Researcher: How does an antibody grip a surface where acidic and basic side chains mingle with exposed backbone and leucines? The target is an antitoxin Xre/MbcA/ParS-like toxin-binding domain-containing protein from Pseudomonadota, and the binder is an Fv.

Target: MSASNASPEQLLLRTQKVMNALDDWGLTGEQILAVLDFPSTERSRHLARYRKDTPFPDDEKVICRVTFLLGIIDALRTTYPRNLQMGARWMAEPHIRLKNRCPLQAMLEDGEQGVVAVLSELDCAYAWELSGSKIN

Starting design: VH: EVQLVESGGGLVQPGGSLRLSCAASGFTVSSYTIHWVRQAPGKGLEWVAYIRISKGSTYYADSVKGRFTISADTSKNTAYLQMNSLRAEDTAVYYCARGDPPPGGVAEYLLYWGQGTLVTVSS VL: DIQMTQSPSSLSASVGDRVTITCRASQSIIKHLAWYQQKPGKAPKLLIYSASTLQSGVPSRFSGSRSGTDFTLTISSLQPEDFATYYCQQNYDRPLTFGQGTKVEIK

Computed backbone of the complex, before any changes:
Amino acid sequence: MSASNASPEQLLLRTQKVMNALDDWGLTGEQILAVLDFPSTERSRHLARYRKDTPFPDDEKVICRVTFLLGIIDALRTTYPRNLQMGARWMAEPHIRLKNRCPLQAMLEDGEQGVVAVLSELDCAYAWELSGSKIN
Amino acid sequence: EVQLVESGGGLVQPGGSLRLSCAASGFTVSSYTIHWVRQAPGKGLEWVAYIRISKGSTYYADSVKGRFTISADTSKNTAYLQMNSLRAEDTAVYYCARGDPPPGGVAEYLLYWGQGTLVTVSS
Amino acid sequence: DIQMTQSPSSLSASVGDRVTITCRASQSIIKHLAWYQQKPGKAPKLLIYSASTLQSGVPSRFSGSRSGTDFTLTISSLQPEDFATYYCQQNYDRPLTFGQGTKVEIK
């Protein structure tokens, strides 16, 4: 379902899901603003409304980041369905394909390309896991 | 092996200027944030400023904004705090500290501190 | 700016006592709170980060906890070397801010 067709309730639930994940991953307020591609003016004190009752703004850059982040969240749940803490650990552990950086660091340093690289790493890890199960 | 050494403190009259140095060893300053934290005699800790050299970004506490400037010289592996228009309330021990992400995280904490340098602003 | 309200300002306790220090944030900071110990004439030392995680080399008698915007440092059995001033500090947003400090005196 595209974001343009989502109900206000669906947009809010997606907003809260993303905010909860970013908090669980241990990002600070400033880091959350950077990952979501908010304008560089400070507004970290306004993030609380996105946890409570306000959907993310209808901003093309923010919507794009939210889409990729939802993809990462869903891929982590698929990879670690029984242990949400393992998803958060994965986001904080170094990965060879991310130049020995953790996914959070790659997203903070490389912007959108970093977020895309993290999503691609999860797709690769999931495919490898399925291949290892069948080939072993 | 990670060390931070402050220098440049001393006695200065109100309205005067002073430049503090934070010489780093055991790491490259351009890979971290460098912070200044001050402590007035018998008082608590007050964050003053930081620099993220890799991004060229600086931030200041409201109490010093417009009067203090944080900078760095990567060739000397040293950060600086230029303090202008000094006031009696700027009297403090000034610490520099390195912002470090902990293992398994990206949020930074002040793990390594220098020993501090005393600045006294008095007639 | 995020204000960090720390209490008590000072306390006296005996060796072996359980000591509790509290810190309240003026807004949500999630778990982005650190505790520092400072002895006279020395720089602060990081004890706890992310509200509850012990820094390497810190004795296990120190612990941290969070309930909403209320944070607690606990020393389960006070030792003579724990005579110091303790500060909480938020690192959620700029400017970074410290609590006013709690002086722990050993009686």

Modeller: Every structure and outcome here reflects a computed view of the interface, with nothing measured in a laboratory. H: and L: mark the binder's heavy and light chains, each numbered sequentially; target residues have no prefix.

Initially, H:Val106 rests against Leu104, Gln105 and Leu108, with a backbone hydrogen bond to Gln31. L:His32 and L:Tyr92 cover the stretch from Gly26 to Gly29, while L:Arg94 forms a salt bridge with Glu30. Each variant is compared with the template, the best design so far.

Researcher: What does H:Ala107 to Gly do in CDR-H3?

Modeller: Computed binding goes down sharply. Alanine only grazes Gly26, Thr28 and Gln31, yet the glycine variant cannot be placed reliably. Extra backbone freedom may unsettle the loop.

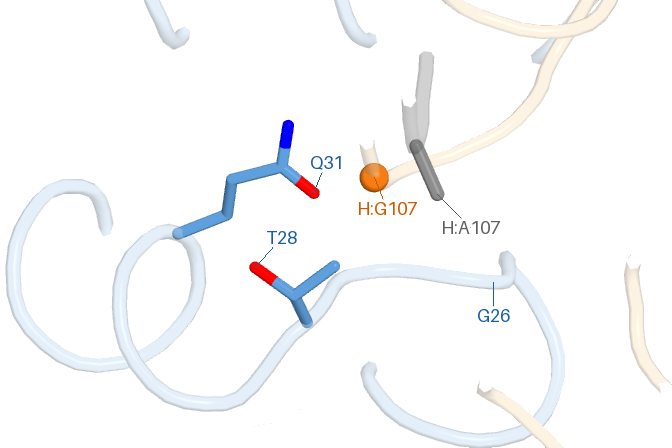
H:Ala107 to Gly, overlaid on the template's pose near Gly26, Thr28 and Gln31, with the old side chain gray, the new orange and target residues blue. Only one of the repeated predictions is pictured each time, with dashes for its possible hydrogen bonds; the description keeps to bonds found in a majority of the models.

Researcher: And H:Gly104 to Ser, in the same loop?

Modeller: It ranks about level, so the template stays. Either residue just brushes Ala92, and the hydroxyl apparently adds nothing useful.

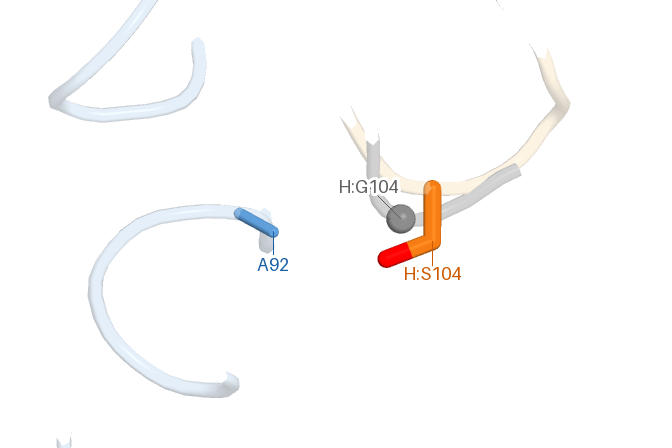
H:Gly104 to Ser beside Ala92.

Researcher: What about combining H:Tyr50 to Arg, H:Val106 to Pro and L:Gln27 to Tyr?

Modeller: That ranks higher and becomes the template. In CDR-H2, H:Arg50 makes a salt bridge with Glu30, which tyrosine hardly reached. H:Pro106 keeps the backbone bond to Gln31, adding packing against Gly26, Leu27 and Gln31 but leaving Gln105. In CDR-L1, L:Tyr27 lies against Arg45, which glutamine only skimmed. H:Arg52 also pairs with Glu109. This variant alone cannot apportion the credit.

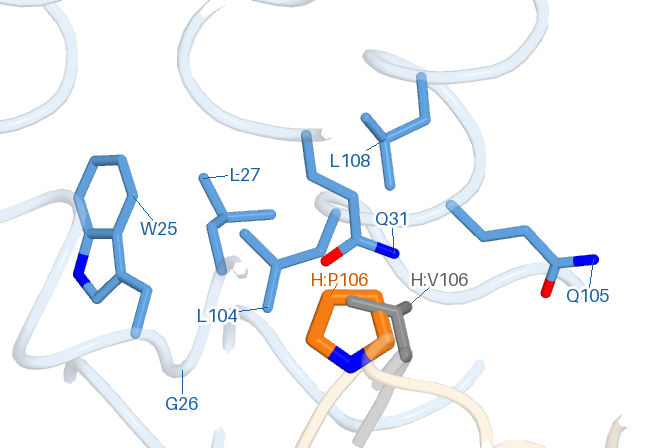
H:Val106 to Pro among Gly26, Leu27, Gln31, Leu104 and Leu108.

Researcher: How does L:Tyr27 to Lys fare?

Modeller: It ranks far lower. Both side chains lie against Arg45, but lysine puts a positive charge beside another, and probably suits the flat guanidinium group less than an aromatic ring does.

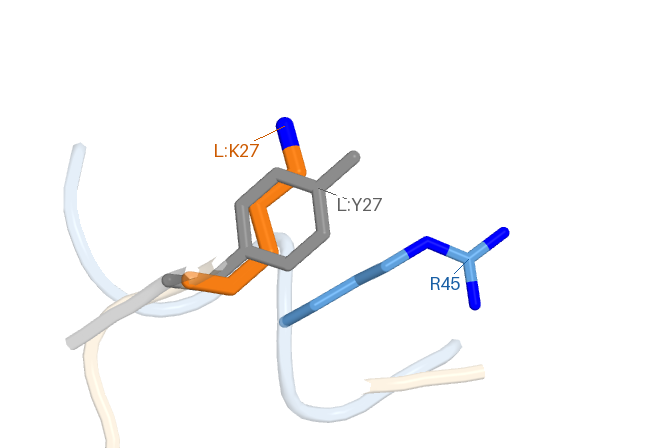
L:Tyr27 to Lys beside Arg45.

Researcher: And L:Asp93 to Val, in CDR-L3?

Modeller: Computed binding goes down steeply. Aspartate touches Ser44 and hydrogen-bonds to it; with valine, the complex has no dependable arrangement. Losing a side chain that accepts hydrogen bonds is a plausible cause.

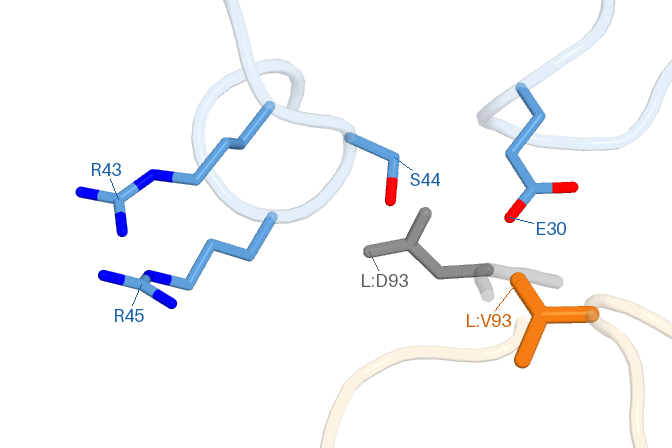
L:Asp93 to Val near Glu30, Arg43, Ser44 and Arg45.

Researcher: What follows from L:His32 to Met, in CDR-L1?

Modeller: The variant ranks much lower, and its placement is uncertain. Histidine sits against Gly26 and Thr28 and hydrogen-bonds to the Leu27 backbone. Flexible methionine presumably replaces neither the ring's shape nor its polar nitrogens.

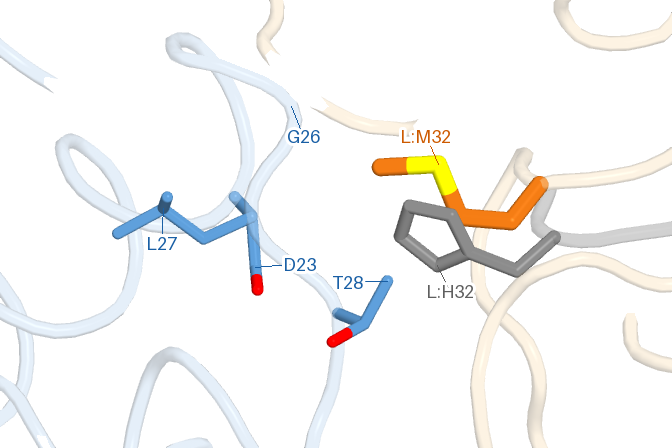
L:His32 to Met near Asp23, Gly26, Leu27 and Thr28.

Researcher: What about the reversal H:Arg50 to Tyr?

Modeller: Computed binding goes down a long way. Tyrosine finds no lasting partner, and the salt bridge to Glu30 disappears. H:Arg52 also loses Glu109, H:Pro106 loses Leu27, and L:Asp93 ends up near the similarly negative Glu30. This isolates arginine as valuable in this template, perhaps because it offsets the local negative charge.

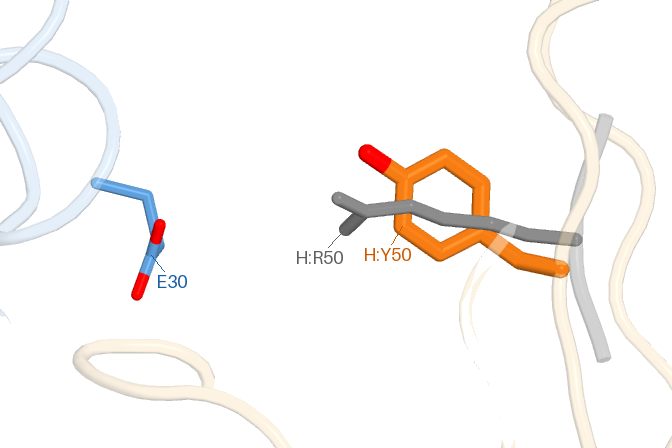
H:Arg50 to Tyr beside Glu30.

Researcher: And L:Asn91 to Ser, in CDR-L3?

Modeller: It ranks far lower, with no trustworthy bound structure. Asparagine scarcely meets Thr28, so target contacts don't explain this; it may support the loop's shape.

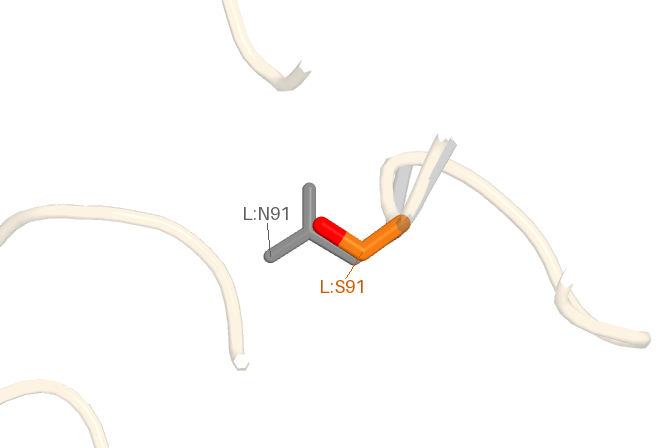
L:Asn91 to Ser, with no target residue close enough to draw.

Researcher: What about the reversal H:Pro106 to Val?

Modeller: Computed binding goes up, making this the template, with H:Arg50 and L:Tyr27 retained. Valine gives up packing against Gly26, Leu27 and Gln31, regains Gln105, and keeps the leucines and the backbone bond. The gain comes despite L:Asp93 approaching Glu30. Proline's broader contact is therefore no advantage, and it seems to have been carried by its companion changes.

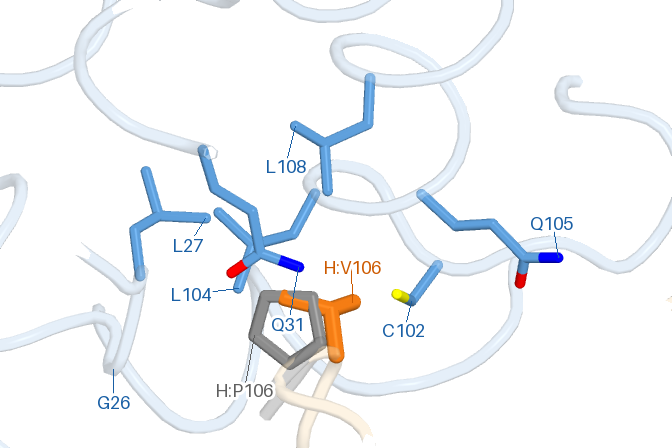
H:Pro106 to Val among Leu27, Gln31, Leu104, Gln105 and Leu108.

Researcher: How does L:Arg94 to Glu, in CDR-L3, compare?

Modeller: It ranks lower. Arginine pairs with Glu30 and hydrogen-bonds to the Ser40 backbone. Glutamate still touches Glu30, but likely turns attraction into repulsion. The backbone bond between L:Tyr92 and Glu30 also goes.

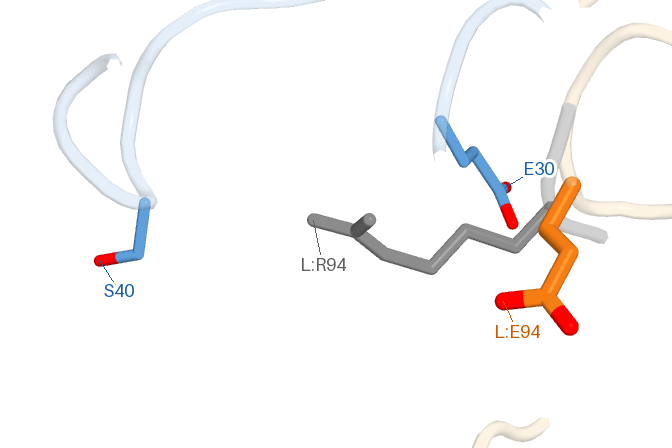
L:Arg94 to Glu near Glu30 and Ser40.

Researcher: Suppose H:Val106 to Leu, L:Tyr27 to Asp and L:Ile30 to Leu come together?

Modeller: Computed binding goes down markedly, though the contacts hardly show why. H:Leu106 keeps valine's partners and adds Cys102, L:Asp27 still meets Arg45, and L:Leu30 in CDR-L1 still meets Asp23. L:Asp93 even moves clear of Glu30. Losing the aromatic ring or the branching near the backbone could matter, but no single change can be blamed.

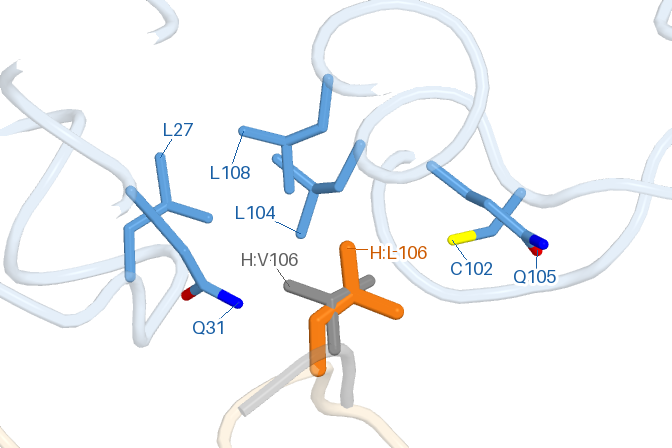
H:Val106 to Leu among Gln31, Cys102, Leu104, Gln105 and Leu108.

Researcher: And H:Lys55 to Arg with H:Val106 to Met and H:Ala107 to Ser?

Modeller: That combination ranks much lower and yields no convincing complex. In the template, H:Lys55 in CDR-H2 hydrogen-bonds to the backbone of Leu108, a residue H:Val106 also touches. Each replacement is larger, so crowding is possible, but their effects cannot be separated.

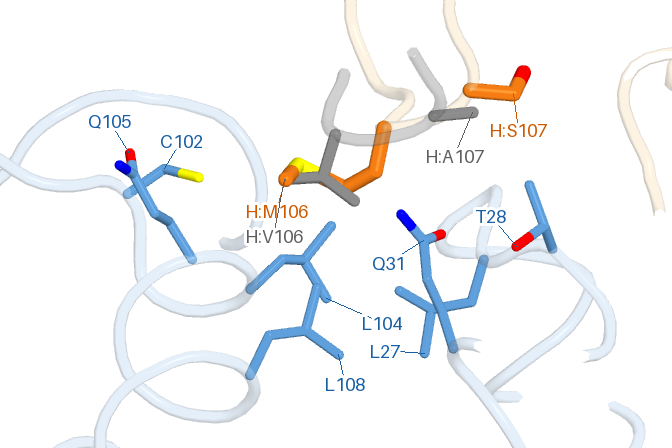
H:Val106 to Met and H:Ala107 to Ser near Thr28, Gln31, Leu104 and Leu108.

Researcher: What does L:Pro95 to Gln do in CDR-L3?

Modeller: Computed binding goes up, and this becomes the template. Proline has no persistent target contact, whereas glutamine's amide hydrogen-bonds to Arg43. Nearby, L:Asp93 gains a salt bridge with Arg43, L:Arg94 bonds to the Glu42 backbone, and H:Tyr59 bonds to Glu30. This network apparently outweighs losing the H:Arg50 bridge to Glu30 and the packing of L:Asp93 against Ser44.

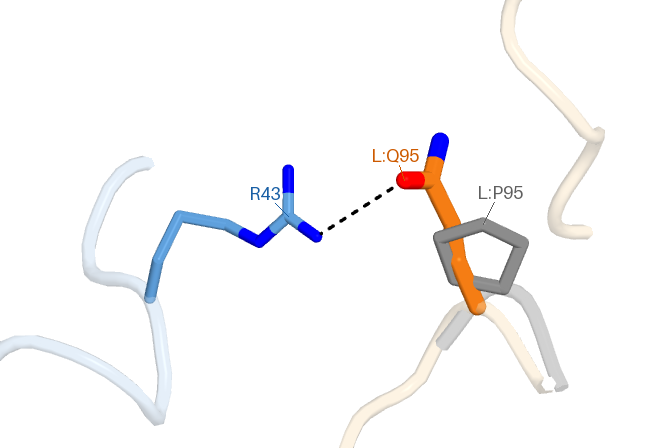
L:Pro95 to Gln beside Arg43.

Researcher: What about H:Ser54 to Gly, H:Val106 to Ile and L:Arg94 to Ser?

Modeller: Together they rank lower. Neither residue at H:54, in CDR-H2, engages the target steadily, and isoleucine adds packing against Leu27 and Gln31. L:Ser94 touches Glu30 but lacks arginine's salt bridge and its bonds to the Ser40 and Glu42 backbone; H:Lys55 also loses Leu108. Those losses may dominate, although H:Arg50 regains Glu30 and some like-charge contacts ease. No change is isolated here.

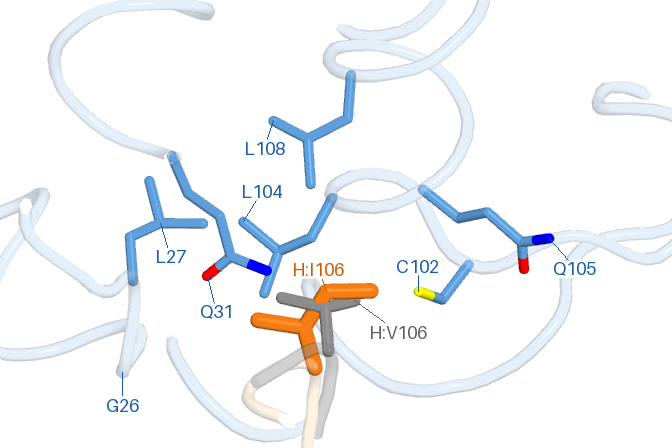
H:Val106 to Ile among Leu27, Gln31, Leu104, Gln105 and Leu108.

Researcher: And H:Gly104 to Pro?

Modeller: Computed binding goes down heavily. Where glycine merely skims Ala92, proline settles against Leu104, Gln105 and Leu108, and the binder shifts. H:Val106 loses Leu104, while hydrogen bonds from H:Lys55 to Glu109 and H:Tyr59 to Glu30 vanish. L:Arg94 gains a backbone bond to Glu30 and L:Gln95 packs against Arg43, evidently too little compensation. Since serine is tolerated, proline's rigid ring probably redirects the loop.

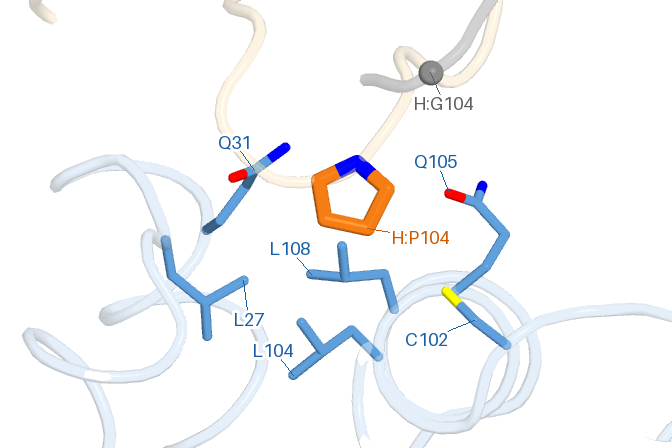
H:Gly104 to Pro near Leu104, Gln105 and Leu108, with the old binder overlaid on the new pose.

Researcher: Which design ranks highest overall?

Modeller: The one carrying H:Tyr50 to Arg, L:Gln27 to Tyr and L:Pro95 to Gln. It ranks far higher than the start, and its interface is predicted with confidence.

Final design: VH: EVQLVESGGGLVQPGGSLRLSCAASGFTVSSYTIHWVRQAPGKGLEWVARIRISKGSTYYADSVKGRFTISADTSKNTAYLQMNSLRAEDTAVYYCARGDPPPGGVAEYLLYWGQGTLVTVSS VL: DIQMTQSPSSLSASVGDRVTITCRASYSIIKHLAWYQQKPGKAPKLLIYSASTLQSGVPSRFSGSRSGTDFTLTISSLQPEDFATYYCQQNYDRQLTFGQGTKVEIK

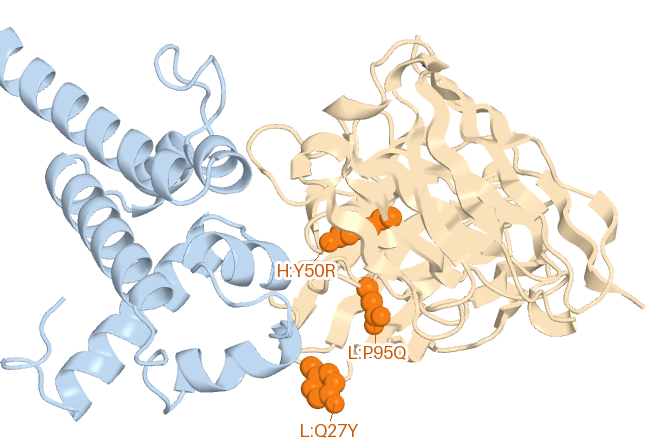
The final complex, with the target pale blue, the binder pale orange and side chains that differ from the start as orange spheres.

Researcher: So what does this target want from a binder?

Modeller: The predictions favor compact, hydrophobic valine at H:106 against Leu104, Gln105 and Leu108, with H:Lys55 bonding to nearby target backbone. They favor rings on the light chain: L:His32 and the unvaried L:Tyr92 along Gly26 to Gly29, and L:Tyr27 against Arg45.

Around Glu30 and Arg43, they favor complementary charges and hydrogen bonds from L:Asp93, L:Arg94, L:Gln95 and H:Tyr59. H:Arg50 is supported by its reversal, though its salt bridge is absent from the final model.

They disfavor lysine beside Arg45, glutamate at L:94, valine at L:93 and proline at H:104 or H:106. They also favor keeping H:Ala107 and L:Asn91: residues with little target contact can matter greatly, while touching more of the target does not by itself raise computed binding.